The target is a single-stranded DNA-binding protein from an unclassified Crossiella, possibly just one domain of it.

Target sequence: MLGDTMITLIGELVADPELRKTSTGTPVCNFTVTSPRRRYDRDAGCWQAALPLILRCTIWRGQAENFVASLREGDRLIVHGRLRPRTFTTSDGASRTALELEIAECGPSLLHSTAVPAPSHVHDEQDIDVDDDTQGHR

Starting nanobody (VHH): EVQLQASGGGLVQAGGSLRLSCAASRSKERLILFGWYRQAPGKQRELVASIVNERRRTYPDSVKGRFAISRDNAENTVYLQMNSLKPEDTAVYYCNTLDENFEDFWGQGTQVTVSS

Co-folded model of the target and the binder:
Amino acid sequence: MLGDTMITLIGELVADPELRKTSTGTPVCNFTVTSPRRRYDRDAGCWQAALPLILRCTIWRGQAENFVASLREGDRLIVHGRLRPRTFTTSDGASRTALELEIAECGPSLLHSTAVPAPSHVHDEQDIDVDDDTQGHR
Amino acid sequence: EVQLQASGGGLVQAGGSLRLSCAASRSKERLILFGWYRQAPGKQRELVASIVNERRRTYPDSVKGRFAISRDNAENTVYLQMNSLKPEDTAVYYCNTLDENFEDFWGQGTQVTVSS
């Protein structure tokens, strides 16, 4: 179906992300990316602004934790992942299908802002394993 | 279910102004996009303005600089300020919204008529 269709989208994060856990404890975050669109207007003979692209995304596990710690509403980001269908039940009970992006990789865009990665593993040279209260050792 | 109530239409002379409003009922899901569309008889519905997250506004060139969309601080009412109106702006105007689950909701239209 669409499981092998990979896309890359550059856009803005619509709302602050929230980390959630599945019933089995797996971290997950659902978020929405918006990107401006233009359409060729044949009657006007030029490109016109159109309804923005809005895409729901799902990010899993450790990357979800890193995402929620790193990005906020309005941040520009690059997302790369697999398109897949998501079926949901509308408020009036109908079944609908929308496309969703399962994130493989993502990151902040540096086009208009800076970013400083913050490692969380043992290779951080600034990681001092000596207790900060060692001065009180005396 | 989100219900939308659009109002503020009417008859106005060319060059005049109107302000449309669209009140949304309370929703369990966050509403992420509001849009204003218009449809003249015999034509397809077309986007007139959209707003995402109270910040990102979109207008086609036909109305850019004349129309302004805004969302109030209570987040459940969106407005369309229409200035320098032209007879070709005559249409039924509809508001819509999209929630975080990507369910869309549409209001009933409000008629705008611009006479020359």

No experimental measurements were used, so all structures and binding effects are computational predictions. Residues are numbered sequentially along each chain, without an antibody numbering scheme.

The site spanned strands and loops, with hydrophobic V14, L51 and I54, acidic E12 and E73, and basic R56, R86 and R96. All three of the nanobody's CDR loops and part of its framework met this surface. The starting design served as the first lead.

## Step 1: E54S and N101H

The predicted effect of E54S with N101H was strongly negative. In the binder, E54 in CDR2 had made no stable contact, while N101 in CDR3 had hydrogen-bonded through its backbone to target R86. The variant could not be placed reliably, which these contacts did not explain.

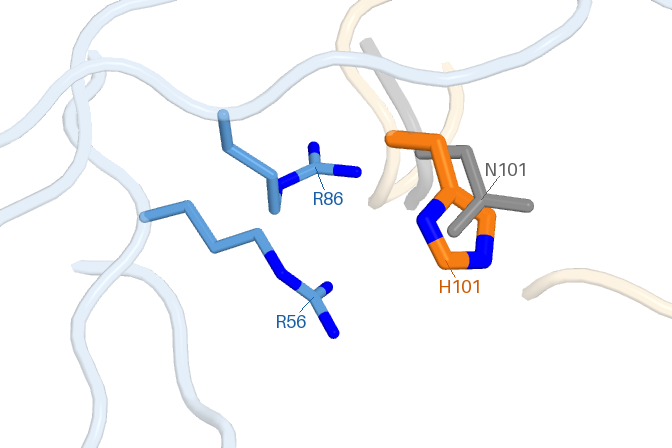
N101H near target R56 and R86, with the old side chain gray, the new one orange and target residues blue. Throughout, dashed lines are the polar contacts of just the one model drawn; the text counts only contacts that most of the models share.

## Step 2: R30E, L33M and S50N

Together, R30E, L33M and S50N were predicted to diminish binding greatly. In CDR1, R30 had rested against target A15, and L33 against target L51 and I54; S50 in CDR2 had only grazed target L51 and P52. No dependable pose emerged, leaving the charge reversal and the changes in shape equally suspect.

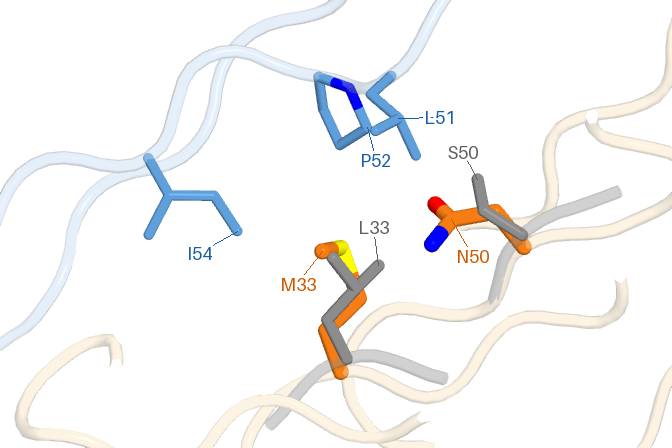
L33M and S50N beside target L51, P52 and I54.

## Step 3: R30K, L33Y and Y59K

R30K, L33Y and Y59K also had a large negative predicted effect, with no trustworthy pose. Lysine preserved the charge at binder position 30, and Y59 in CDR2 had merely brushed target A49. Tyrosine may have fitted poorly where leucine had met target L51 and I54.

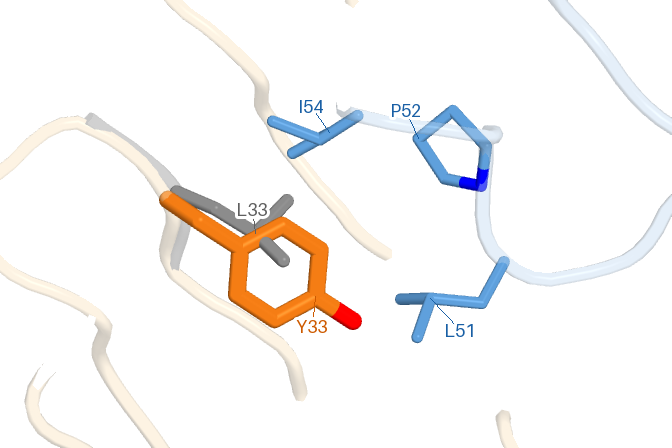
L33Y, laid onto the earlier design's pose, with target L51, P52 and I54.

## Step 4: R56H, L98V and F102Y

Combining R56H, L98V and F102Y was predicted to diminish binding sharply, and the pose became uncertain. Binder R56 in CDR2 had formed a salt bridge with target E12. In CDR3, L98 had skimmed target I54, while F102 had nestled against target T32, I54, L55 and R56. Losing the charge pair or adding a hydroxyl in close quarters might have contributed.

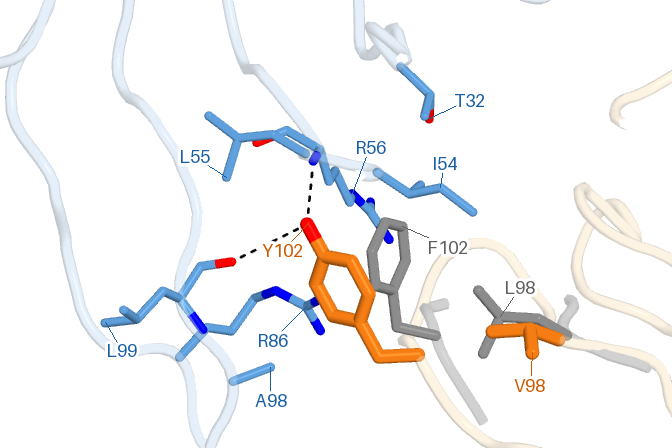
F102Y and L98V with target T32, I54, L55, R56, R86, A98 and L99.

## Step 5: L33F and N101H

For L33F with N101H, the predicted effect was strongly negative. No reliable pose showed whether the ring could replace leucine against target L51 and I54, or whether histidine kept the bond to target R86. The starting design remained the current lead.

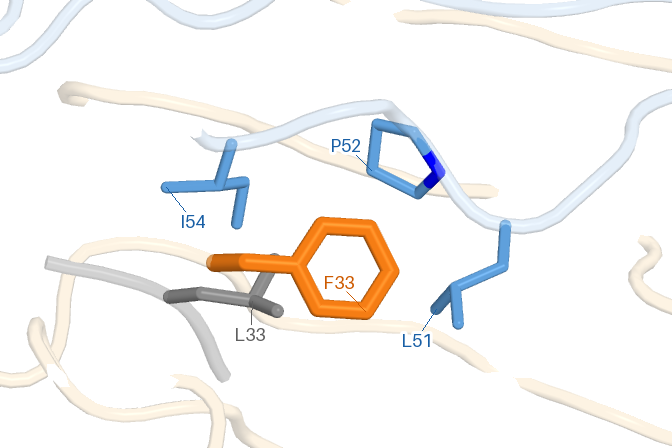
L33F next to target L51, P52 and I54.

## Step 6: N53G, N101H and F102M

N53G, N101H and F102M were predicted to boost binding, and all three entered the current lead. Glycine in CDR2 gave up asparagine's hydrogen bonds to target E73 and the V14 backbone. Binder H101 kept the backbone bond to target R86. M102 lay against target I54, R56 and A98, perhaps helped by methionine's flexibility, and binder R30 gained a salt bridge to target E18.

No single substitution could be credited. Since N101H had also featured in steps 1 and 5, its company evidently mattered.

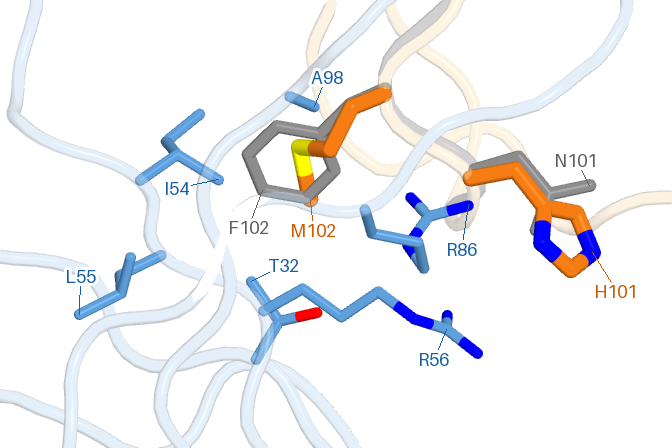
F102M and N101H with target T32, I54, L55, R56, R86 and A98.

## Step 7: Y59W and F105N

The predicted effect of Y59W and F105N was heavily negative, leaving no credible pose. Binder Y59 had only brushed target A49, as F105 in CDR3 had target S91. Such light contacts did not account for the result.

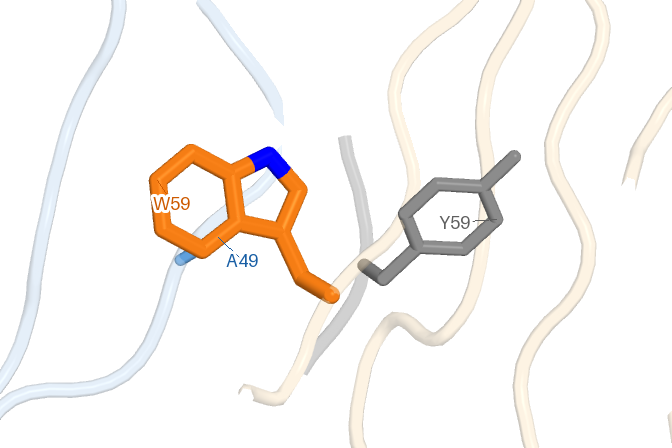
Y59W near target A49.

## Step 8: L33I and F105G

L33I with F105G was predicted to diminish binding greatly, again without a reliable pose. Isoleucine moved the branch point of the side chain facing target L51 and I54, while glycine removed the ring near target S91. Every replacement of binder L33 had fared badly, suggesting a need for leucine's shape, although none was tested alone.

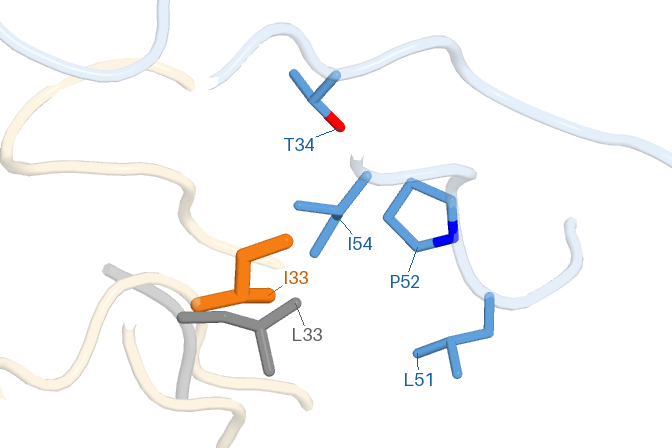
L33I with target T34, L51, P52 and I54.

## Step 9: R55H and E103W

R55H and E103W had a strongly negative predicted effect. Binder E103 in CDR3 had lain against target F88 and T90 and hydrogen-bonded to S91, including its backbone. Tryptophan lacked the carboxylate suited to those bonds and leaned on target R96 instead. In CDR2, H55 grazed target E73, where arginine had made no stable contact.

The pose shifted. Binder E100 gained a salt bridge to target R56, but binder R30 lost its hold on target A15 and E18.

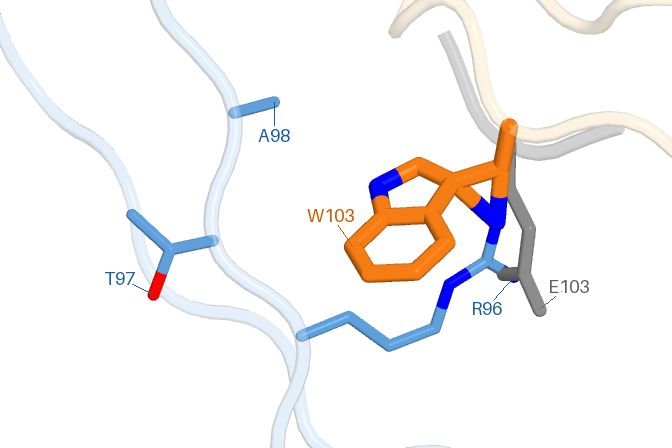
E103W with target R96, T97 and A98, the old binder laid onto the new pose.

## Step 10: R56F and M102A

The pair R56F and M102A was predicted to diminish binding. Binder F56 traded the salt bridge to target E12 for packing against E12 and T34. A102 only skimmed target F88, R96 and A98, and binder L98 lost its packing on target I54. Alanine was probably too short to fill methionine's space, and phenylalanine offered no polar partner for the glutamate.

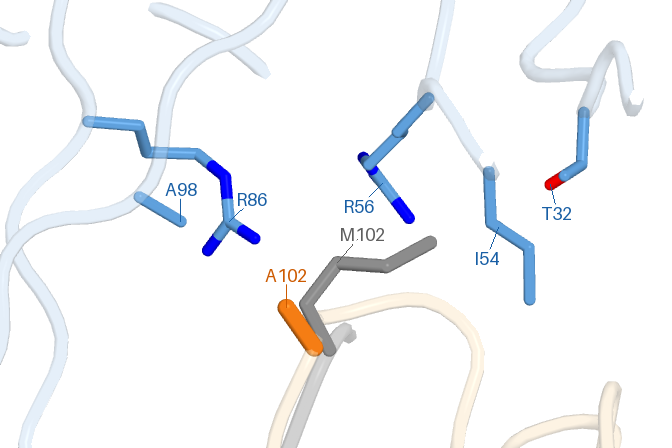
M102A with target T32, I54, R56, R86 and A98.

## Step 11: E54S and R56N

The predicted effect of E54S with R56N was positive, and both joined the current lead. Binder E54 had hovered near target E73, another acid. Serine removed that like charge and hydrogen-bonded to E73 through its backbone and side chain, while binder R55 gained a bond to the E73 backbone. Binder N56 replaced the salt bridge to target E12 with a hydrogen bond.

Neutral donors thus seemed to suit these glutamates. E54S had fared differently in step 1, on another background and with another partner.

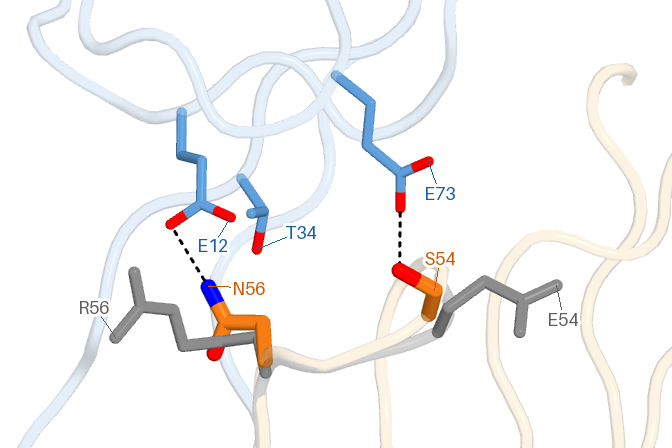
R56N and E54S with target E12, T34 and E73.

## Step 12: G53A and S54T

G53A and S54T were predicted to diminish binding. Like glycine, binder A53 only grazed target V14 and E73. T54 lost serine's hydrogen bonds to E73, and binder R55 lost its bond too. Each substitution added just a methyl group, suggesting that this stretch of CDR2 had little room to spare.

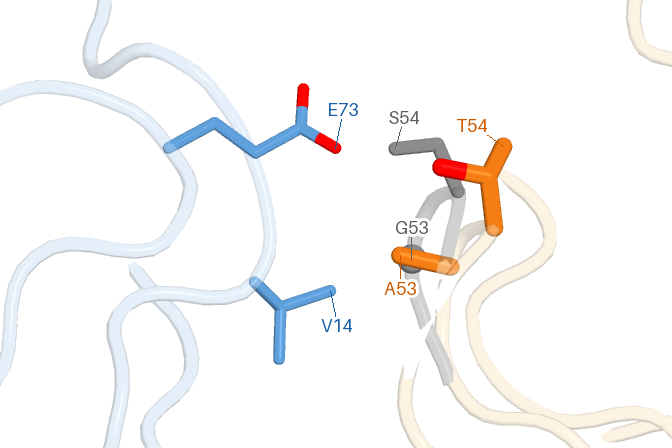
G53A and S54T beside target V14 and E73.

## Step 13: S50R, G53N and T58I

For S50R, G53N and T58I, all in CDR2, the predicted effect was strongly negative. R50 hydrogen-bonded to the target A50 backbone, N53 regained its bond to the target V14 backbone, and I58 rested on target A49 as threonine had. However, the pose moved, separating binder R30 from target A15 and E18, and binder L33 from target I54. The new contacts apparently did not repay that displacement.

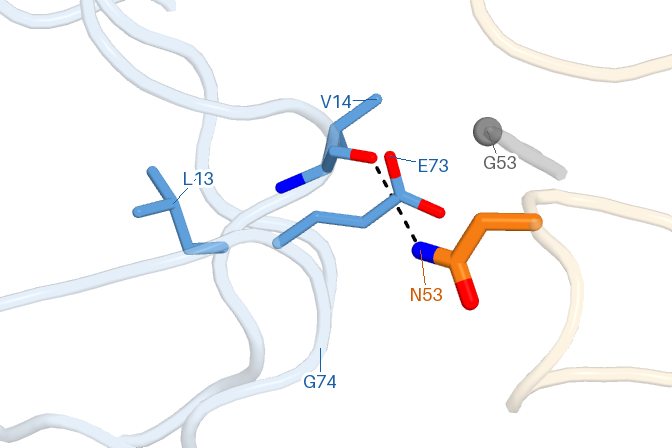
G53N with target L13, V14, E73 and G74.

## Step 14: L98I and F105H

The predicted effect of L98I and F105H was about neutral, so neither was kept. Binder I98 packed against target I54 as leucine had, and H105 touched target S91 as lightly as phenylalanine. Similar size and shape probably sufficed.

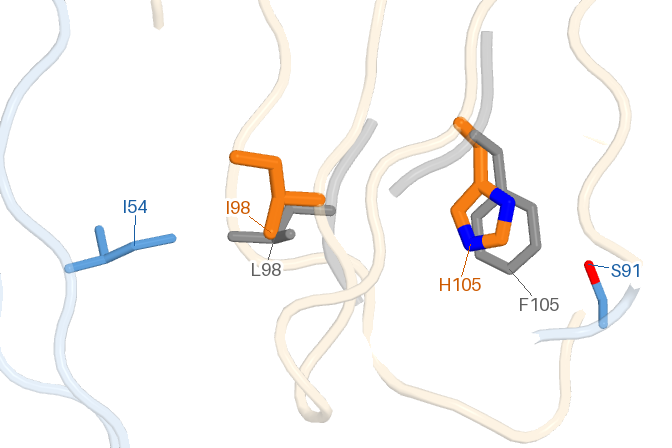
L98I and F105H with target I54 and S91.

## Step 15: S50T and D99L

S50T and D99L were predicted to boost binding, and both were kept. Binder T50 settled against target P52, which serine had only grazed, plausibly through its extra methyl group. Position 99 in CDR3 made no stable contact before or after, but binder H101 and F105 gained packing on target F88 and S91, respectively. Leucine may have acted indirectly on the loop, though the two substitutions were not separated.

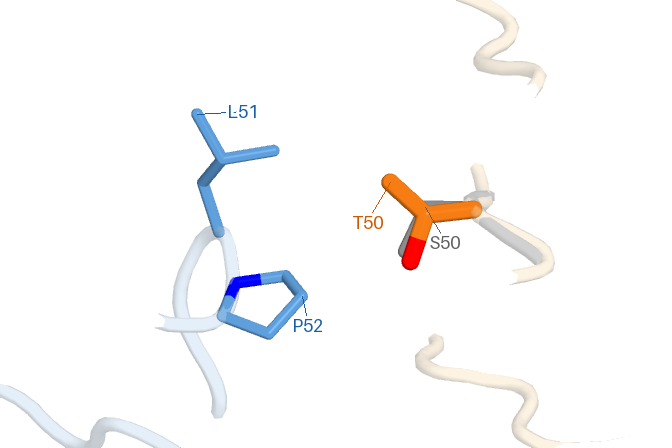
S50T beside target L51 and P52.

## The resulting design

The best design carried S50T, N53G, E54S, R56N, D99L, N101H and F102M. Its interface was modelled with confidence, and its predicted binding was far better than the starting design's.

Final sequence: EVQLQASGGGLVQAGGSLRLSCAASRSKERLILFGWYRQAPGKQRELVATIVGSRNRTYPDSVKGRFAISRDNAENTVYLQMNSLKPEDTAVYYCNTLLEHMEDFWGQGTQVTVSS

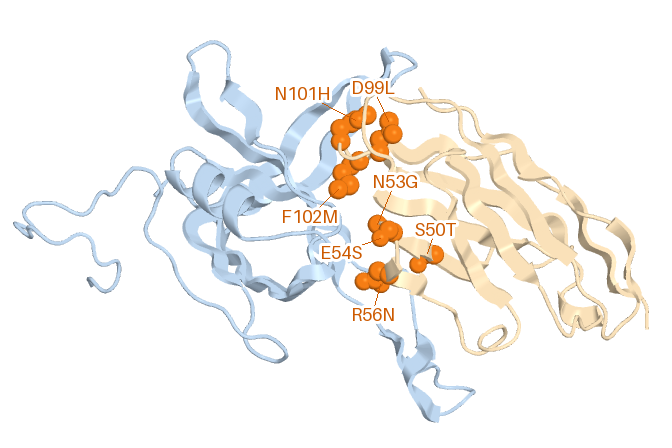
The final complex, with the target pale blue, the binder pale orange and side chains that differ from the start as orange spheres.

## What this target wants

The predictions favored hydrophobic packing around target I54, supplied by binder L33, V52, L98 and M102, with binder T50 against target P52 and L47 against target A50 and L51. At the acidic edge, they favored a compact G53 and S54 near target E73, and the neutral donor N56 at target E12.

Charged binder residues held other parts of the site: R30 paired with target E18, D104 with target R96, and E103 hydrogen-bonded to target S91. Binder E100 and H101 added backbone bonds to target R56 and R86.

The predictions disfavored designs that replaced binder L33, enlarged positions 53 and 54, put arginine at 50, shrank 102 to alanine, put tryptophan at 103 or removed the ring at 105. These substitutions were all tested in combinations, so each warning remained tentative.